Client: My target is a BTB domain-containing protein from the grass family, possibly just one domain of it: MARSLSPASSPSAATAGASDEKVKVQAKSDFQISYTGQVDEPPWLGDLLESEKGADVVFEVGGQTLAAHRCVLAARSPVFKAELYGLMKEGGTAAGAVHIEDIEPRVFKVLLRFMYTDSLPEMEEEDVMCQHLLVAADRYNLERLKLICEEKLCRHISVGTVWNILPLADQHHCDGLKKACFDFLGSLANLSAVVASDGFKHLCRSCPSLMEELVVTLALPGSHA

My starting binder is a nanobody: EVQLVESGGGLVQPGGSLRLSCAASGFIFVLYSFSWVRQAPGKGLEWVSYISSLGTETNYADSVKGRFTISRDNSKNTLYLQMNSLRAEDTASYYCARHRRGSREIDVWGQGTLVTVSS

The predicted pose of the binder on its target:
């Protein structure tokens, strides 16, 4: 029998020693504790989601099913409140699963966890994942998640990403992120790379009003000595 | 305008290799998943390969598994199909196809690129 390796899933992720040192405690085992001098978010709401105890709605997302709690979702999202308790709702409890369209299952799982825990896990492919989460957060009116994703995406702006991030920011009314994209593109060195790229040609054809905004921004006197 | 434009097809001998490209425009590429679909002369459409929007999931038809590799480059808004160990039965027009988000339904097609495998 293979020895059970020390499972990263140990439930004693906080402090099991009954110490008063709940701030500044360095976490080990299964999760990373934020070192800020503040008390970390209590883990019990995340445990509720994972255990599915008391779950009263089931979502179908990309062929997968996910159980959740209507009261938590409705408290966090006005869109879920309307969808799960609205007069014209089509039977999440009576008729079967609530179908979720246009969201990848991995993205929806992170969205759900955020609604319970108010935190985001470490994410691979953060630049792509945050673009998906931004769209989902806007759809479900999760303003704090949307702002978190905008902030993260600002740090991912590059020649390789700007052509996806800029139209996303415009479509979802992310003024700060849009401005950050314009500032990035307005650099002379960045502009040379931009003009040579397929992304520039793509955006000129698909979003001409956005390119007009960029040209106007670049034509303004940029310096007051 | 939403467009998918394939390139890289041509005449190749059995056992050879080709790489097909699909240039996408008119939509936010990173939010969509894609497939390659092929049509042999006089035959119906055959699904070949799939890649998810996050790039983390790929699937292949049994007839091409181990020989073909689908990939995407989000910085170039381009989908690729690397085809190795080509056989005469791989002769077909190859189409780039965009899936409706979160769905198996294809909502945008390219014009296709012809691959001919013959000696």
């Amino acid at each position: 029998m293979a020895r059970s390796l020390s499972p990263a899933s140990s439930p004693s992720a906080a402090t099991a020693g009954a110490s008063d040192e709940k701030v500044k405690v360095q976490a080990k085992s299964d999760f990373q504790i934020s070192y800020t001098g503040q008390v970390d978010e209590p883990p019990w709401l995340g445990d509720l989601l994972e255990s599915e105890k008391g779950a009263d709605v089931v979502f179908e997302v990309g062929g997968q099913t996910l159980a959740a709690h209507r009261c938590v979702l409705a408290a966090r999202s006005p869109v879920f409140k309307a969808e799960l308790y609205g007069l014209m709702k089509e039977g999440g409890t009576a008729a079967g699963a609530v179908h979720i369209e246009d969201i990848e299952p991995r993205v929806f799982k992170v969205l759900l966890r955020f609604m319970y825990t108010d935190s985001l896990p470490e994410m691979e492919e953060e630049d792509v994942m945050c673009q998906h989460l931004l769209v989902a957060a806007d759809r479900y009116n999760l303003e704090r998640l949307k702002l978190i994703c905008e902030e993260k995406l600002c740090r991912h702006i590059s020649v390789g990403t700007v052509w996806n991030i800029l139209p996303l920011a415009d479509q979802h009314h992310c003024d700060g992120l849009k401005k950050a994209c314009f500032d990035f593109l307005g650099s002379l060195a960045n502009l040379s790379a931009v003009v040579a790229s397929d992304g520039f040609k793509h955006l000129c054809r698909s979003c001409p009003s956005l390119m007009e905004e960029l040209v106007v921004t670049l034509a303004l006197p940029g310096s007051h000595a | 305008e939403v467009q998918l434009v394939e390139s890289g097809g041509g005449l190749v001998q059995p056992g050879g290799s080709l790489r097909l490209s699909c240039a996408a425009s008119g939509f936010i590429f990173v939010l969509y998943s894609f497939s390659w679909v092929r049509q042999a002369p006089g035959k119906g459409l055959e699904w070949v390969s799939y890649i998810s929007s996050l790039g983390t999931e790929t699937n292949y038809a049994d007839s091409v598994k181990g020989r073909f590799t689908i990939s995407r480059d989000n910085s170039k808004n381009t989908l690729y199909l690397q085809m190795n160990s080509l056989r005469a039965e791989d002769t077909a027009s190859y189409y780039c196809a965009r899936h409706r988000r979160g769905s198996r339904e294809i909502d945008v097609w390219g014009q296709g690129t012809l691959v001919t495998v013959s000696s």

Where does it sit?

Consultant: On a mostly helical surface that includes the target's His132, Asn164 and His202, and a loop around its Asp102. Numbering is sequential along each chain and follows no antibody scheme. All the structures and outcomes here are computational predictions about the interface, not measurements.

Client: Would ordering threonine in place of Val30 give me a better binder?

Consultant: Yes, a better binder is predicted. In CDR1, valine rests against the target's Asn164 and hydrogen-bonds through its backbone to His132. Threonine keeps both contacts, reaches the target's Val128 and adds a hydrogen bond to Gln131, which the binder's Leu31 now touches too. Threonine has valine's shape but carries a hydroxyl, which probably suits this partly polar spot. This design becomes the parent sequence.

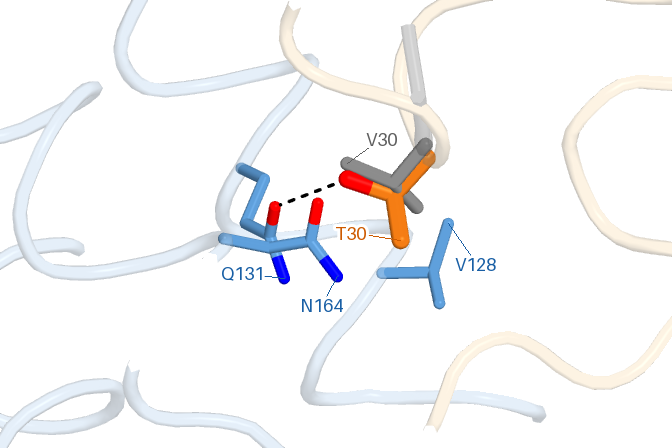
Threonine (orange) in place of Val30 (gray), with the target's Val128, Gln131 and Asn164 in blue. Each close-up shows one of several predicted models, with close polar atoms joined by dashes; the text goes by what most predictions agree on, which may be fewer bonds.

Client: Does binding get worse or better with serine in place of Arg100?

Consultant: Worse, the predictions say. This CDR3 arginine forms salt bridges with the target's Glu101 and Asp102, whereas short, neutral serine finds no lasting contact. The binder's Arg101 gains a hydrogen bond to the backbone of that same Asp102, apparently too little to replace the charge pairing.

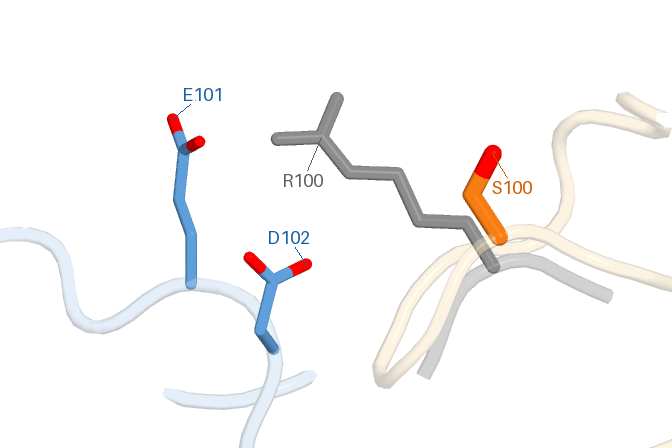
Serine in place of Arg100, with the target's Glu101 and Asp102.

Client: If the parent sequence acquires threonine in place of Ile28, which way does binding move?

Consultant: Downward, as modelled. This CDR1 isoleucine lies against the target's nonpolar Pro167 and Leu168. Threonine only grazes Gln131, Asn164, Leu168 and Gln171, and the binder's Phe29 loses its backbone hydrogen bond to the target's Asn164. The patch seems to need a larger, greasier side chain.

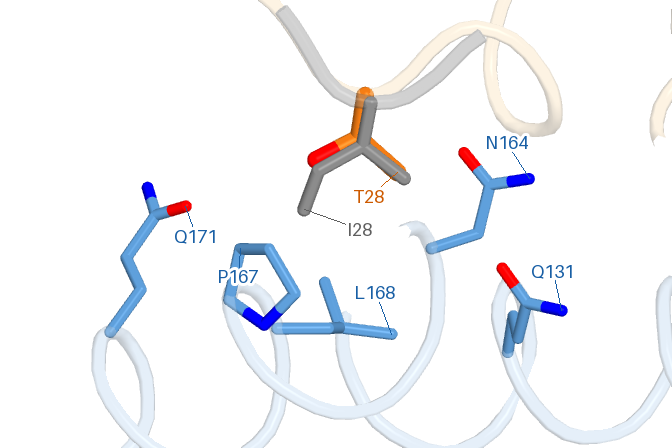
Threonine in place of Ile28, with target residues including Asn164, Pro167 and Leu168.

Client: Would phenylalanine in place of Gly26 make binding worse or better?

Consultant: Better, by prediction. Glycine here in CDR1 offers just a backbone hydrogen bond to the target's Ser206. Phenylalanine retains it and lays its ring against Arg205 and Ser206, while the binder's framework Asn77 gains a hydrogen bond to the target's His202. Covering this extra surface plausibly explains the gain, and the substitution joins the parent sequence.

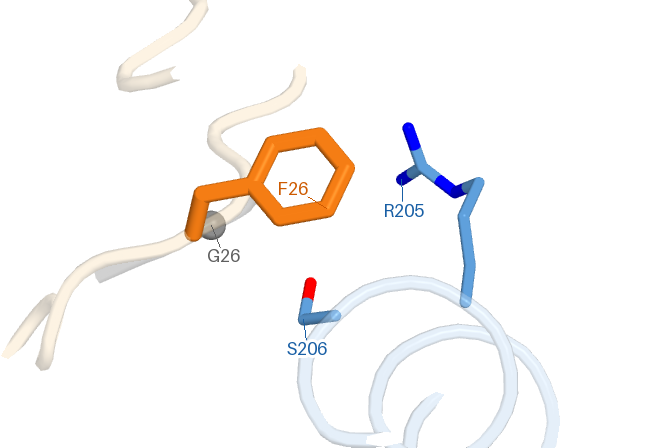
Phenylalanine in place of Gly26, with the target's Arg205 and Ser206.

Client: With histidine in place of Arg100, is binding tightened or loosened?

Consultant: Loosened, by the look of the prediction. The salt bridge to the target's Asp102 gives way to a hydrogen bond, the binder shifts position, and its Asn77 loses the bond to the target's His202. Histidine is mostly uncharged, so this design, like the serine one, suggests that positive charge matters here.

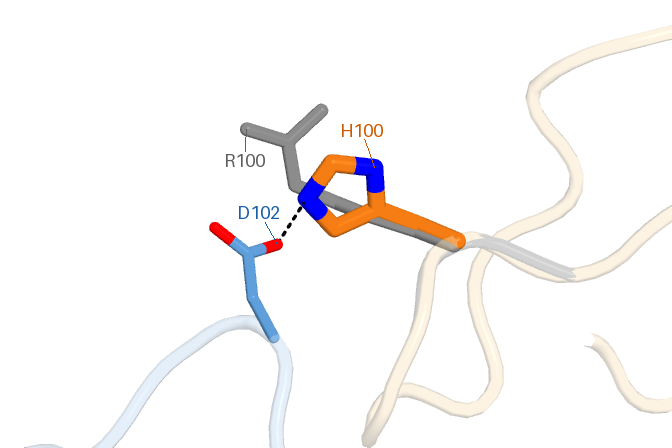
Histidine in place of Arg100, with the target's Asp102 and the old binder overlaid on the new pose.

Client: What happens to binding with leucine in place of Gly102?

Consultant: It is predicted to fall sharply. This CDR3 glycine only brushes the target's Gly62, Ile103 and Glu104. With leucine, the binder cannot be placed reliably, so there are no new contacts to interpret. Space may be tight, or the loop may need glycine's flexibility.

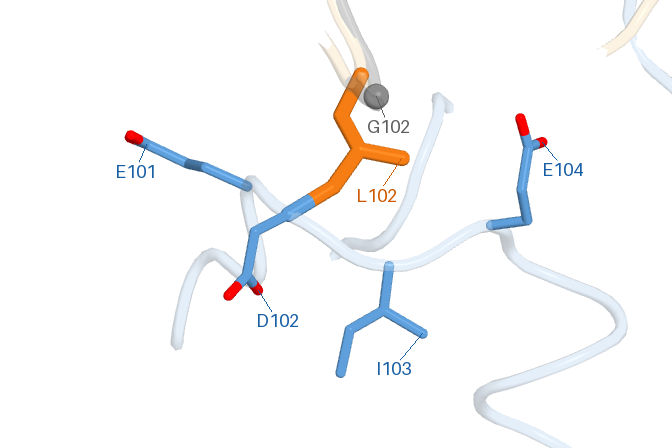
Leucine in place of Gly102, with the target's Glu101 through Glu104.

Client: Would ordering arginine in place of Gly102 give me a better binder?

Consultant: No, a far worse one is expected. Although glycine sits near the target's acidic Glu104, offering a positive charge leaves the binder without a dependable position. Any attraction is presumably outweighed by arginine's bulk or its effect on the loop.

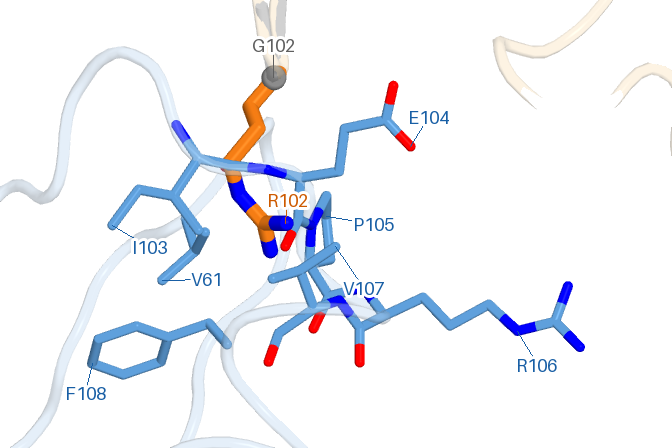
Arginine in place of Gly102, overlaid on the parent's pose, with the target's Val61 and Ile103 through Phe108.

Client: Does binding get worse or better with aspartate in place of Gly102?

Consultant: Worse, as computed. Aspartate makes more contact than glycine, hydrogen-bonding to the backbone of the target's Gly62 and pressing against Asp102, Ile103 and Glu104. But it also brings a negative charge close to that glutamate, and repulsion or lost flexibility may cost more than the contacts return.

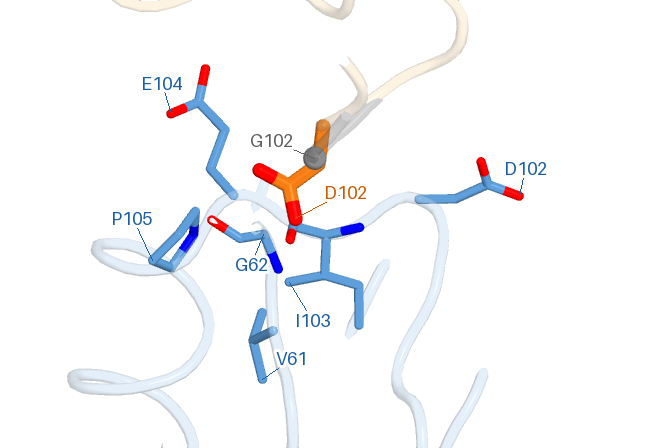
Aspartate in place of Gly102, with target residues including Gly62, Asp102, Ile103 and Glu104.

Client: If the parent sequence takes asparagine in place of Leu54, which way does binding move?

Consultant: Steeply downward, in the prediction. This CDR2 leucine nestles among the target's Arg106, Glu125, Val128 and Met129, and with asparagine no convincing arrangement emerges. The two are similar in size, so the likely problem is a polar amide where the valine and methionine favor a hydrophobic partner.

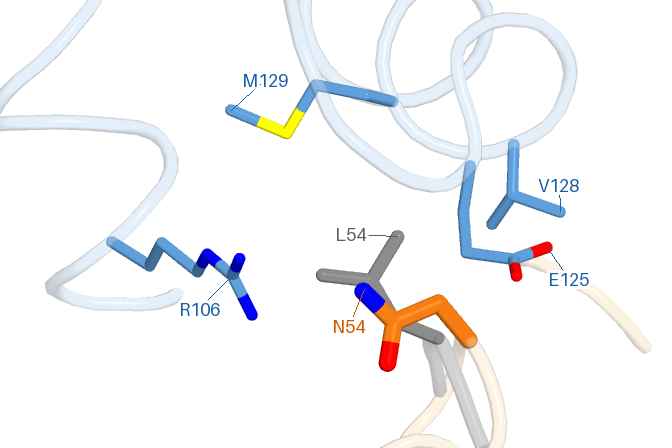
Asparagine in place of Leu54, overlaid on the parent's pose, with the target's Arg106, Glu125, Val128 and Met129.

Client: Would serine in place of Leu31 make binding worse or better?

Consultant: Much worse, as modelled. This CDR1 leucine covers Gln131, His132 and Val135 on a target helix. With serine, the binder's placement becomes uncertain, probably because a small polar side chain cannot supply that hydrophobic anchor.

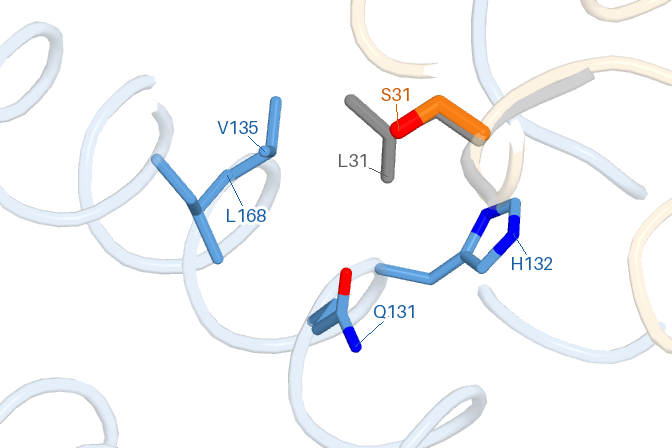
Serine in place of Leu31, overlaid on the parent's pose, with the target's Gln131, His132, Val135 and Leu168.

Client: With leucine in place of Thr30, is binding tightened or loosened?

Consultant: Greatly loosened, the predictions suggest. Threonine fits among the target's Val128, Gln131 and Asn164 and hydrogen-bonds to Gln131, while leucine yields no trustworthy complex. Valine also lacks the hydroxyl yet is accommodated, so leucine's greater length or different branching is the likelier culprit.

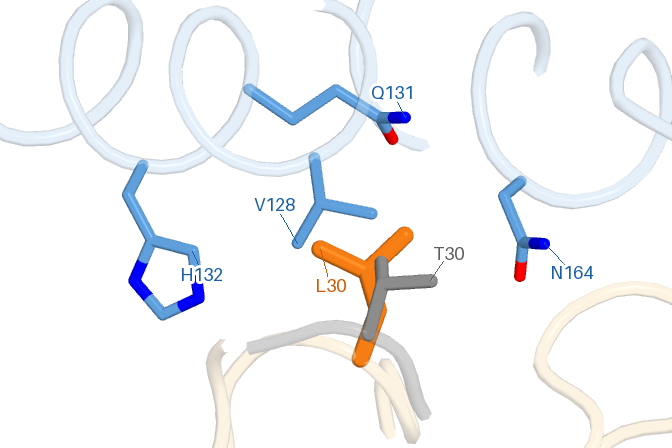
Leucine in place of Thr30, with the target's Val128, Gln131, His132 and Asn164.

Client: What happens to binding with tyrosine in place of Gly102?

Consultant: It is expected to drop a long way. Where glycine hardly meets the target, tyrosine lies along its Asp102, Ile103, Glu104 and Pro105, while the binder's Asn77 loses its hydrogen bond to the target's His202. These contacts alone don't explain so large a fall.

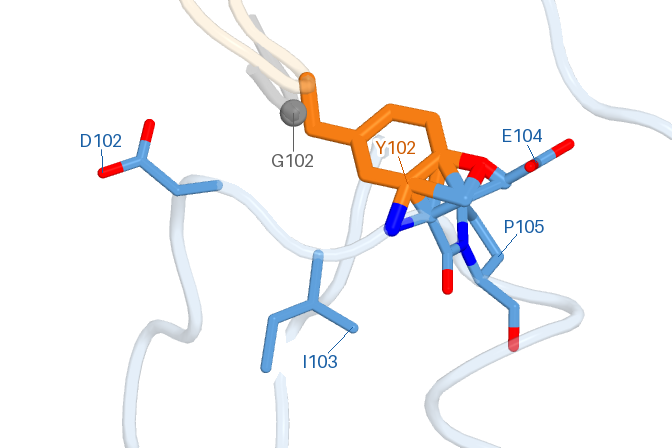
Tyrosine in place of Gly102, with the target's Asp102 through Pro105 and the old binder overlaid on the new pose.

Client: Would ordering phenylalanine in place of Leu54 give me a better binder?

Consultant: Yes, according to the predictions. The ring keeps leucine's contacts with the target's Arg106, Val128 and Met129 and adds Val107 and His132, leaving Glu125 to the binder's Thr56. There are costs: the binder's Thr30 loses its contact with the target's Val128 and its backbone bond to His132, and the binder's Ser53 loses its bond to the target's Glu104. Fuller hydrophobic packing seems to outweigh them, and the parent sequence takes this substitution.

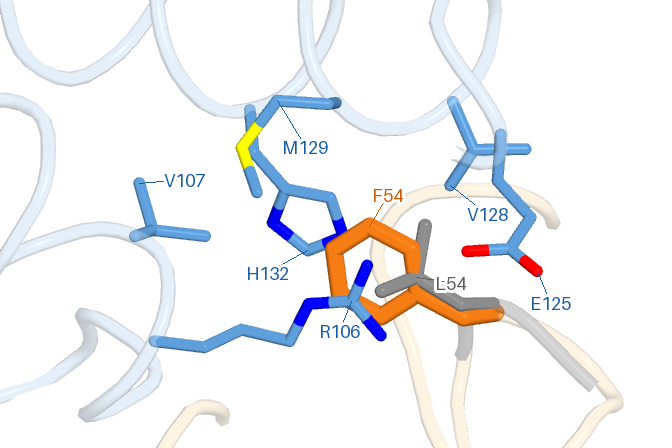
Phenylalanine in place of Leu54, with target residues including Arg106, Val107, Val128, Met129 and His132.

Client: Does binding get worse or better with methionine in place of Leu31?

Consultant: Most likely neither, as predicted binding is about the same. Methionine covers the target's Gln131, His132 and Val135 just as leucine does, and the binder's Thr30 regains its backbone bond to His132. A similarly sized hydrophobic side chain appears to serve equally well. The parent sequence keeps leucine.

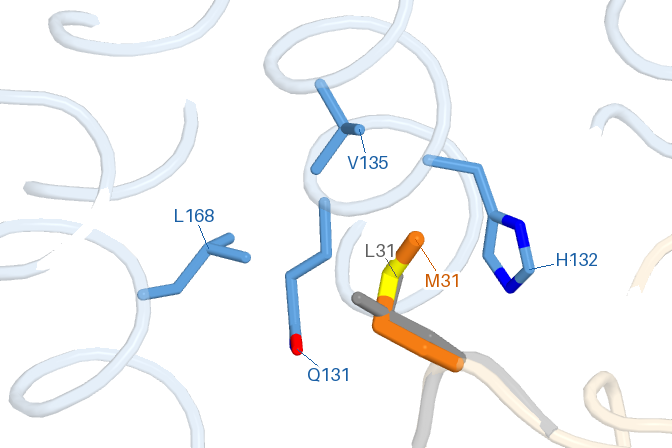
Methionine in place of Leu31, with the target's Gln131, His132, Val135 and Leu168.

Client: If the parent sequence acquires lysine in place of Gly102, which way does binding move?

Consultant: Far downward, as computed. Glycine's light touch on the target's Gly62, Ile103 and Glu104 gives way to a binder with no well-defined placement. Since aliphatic, aromatic, acidic and basic replacements all lose ground, glycine's small size or backbone freedom is probably what counts.

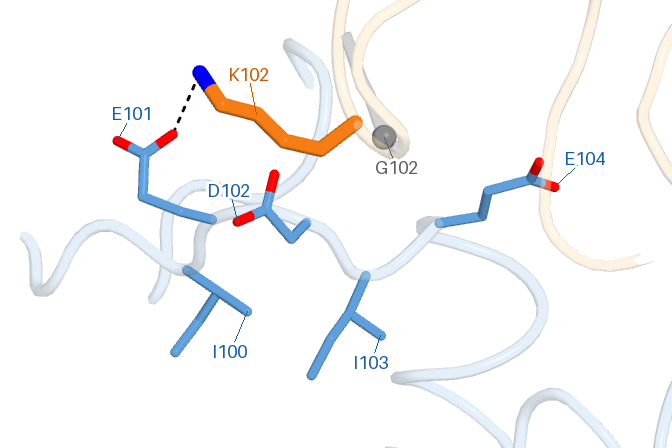
Lysine in place of Gly102, with the target's Ile100 through Glu104.

Client: Which design is best overall?

Consultant: The one combining phenylalanine in place of Gly26, threonine in place of Val30 and phenylalanine in place of Leu54. It is predicted to bind far better than the start, with a confidently modelled interface.

Its sequence is: EVQLVESGGGLVQPGGSLRLSCAASFFIFTLYSFSWVRQAPGKGLEWVSYISSFGTETNYADSVKGRFTISRDNSKNTLYLQMNSLRAEDTASYYCARHRRGSREIDVWGQGTLVTVSS

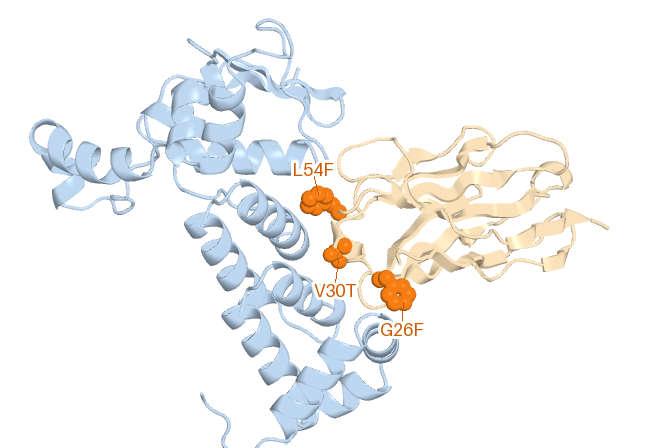
The final complex, with the target pale blue, the binder pale orange and the side chains that differ from the start as orange spheres.

Client: So what does this target want from a binder?

Consultant: The predictions favor hydrophobic side chains from CDR1 and CDR2 against its helices. That means Ile28 on the target's Pro167 and Leu168, leucine or methionine at position 31 over its His132 and Val135, and aromatic rings at 26, beside its Arg205, and at 54, by its Val128 and Met129. Binder position 30 does best with compact threonine, hydrogen-bonded to the target's Gln131. The framework's Asn74 and Asn77 add hydrogen bonds to the target's Asn164, though no substitution tests them.

In CDR3, the predictions favor arginine at 100 near the target's acidic loop, which the binder's Arg101 also contacts, and glycine at 102. They argue against small polar residues at binder positions 28, 31 and 54, extra bulk at 30, losing the charge at 100, and adding a side chain at 102, even one that makes new contacts.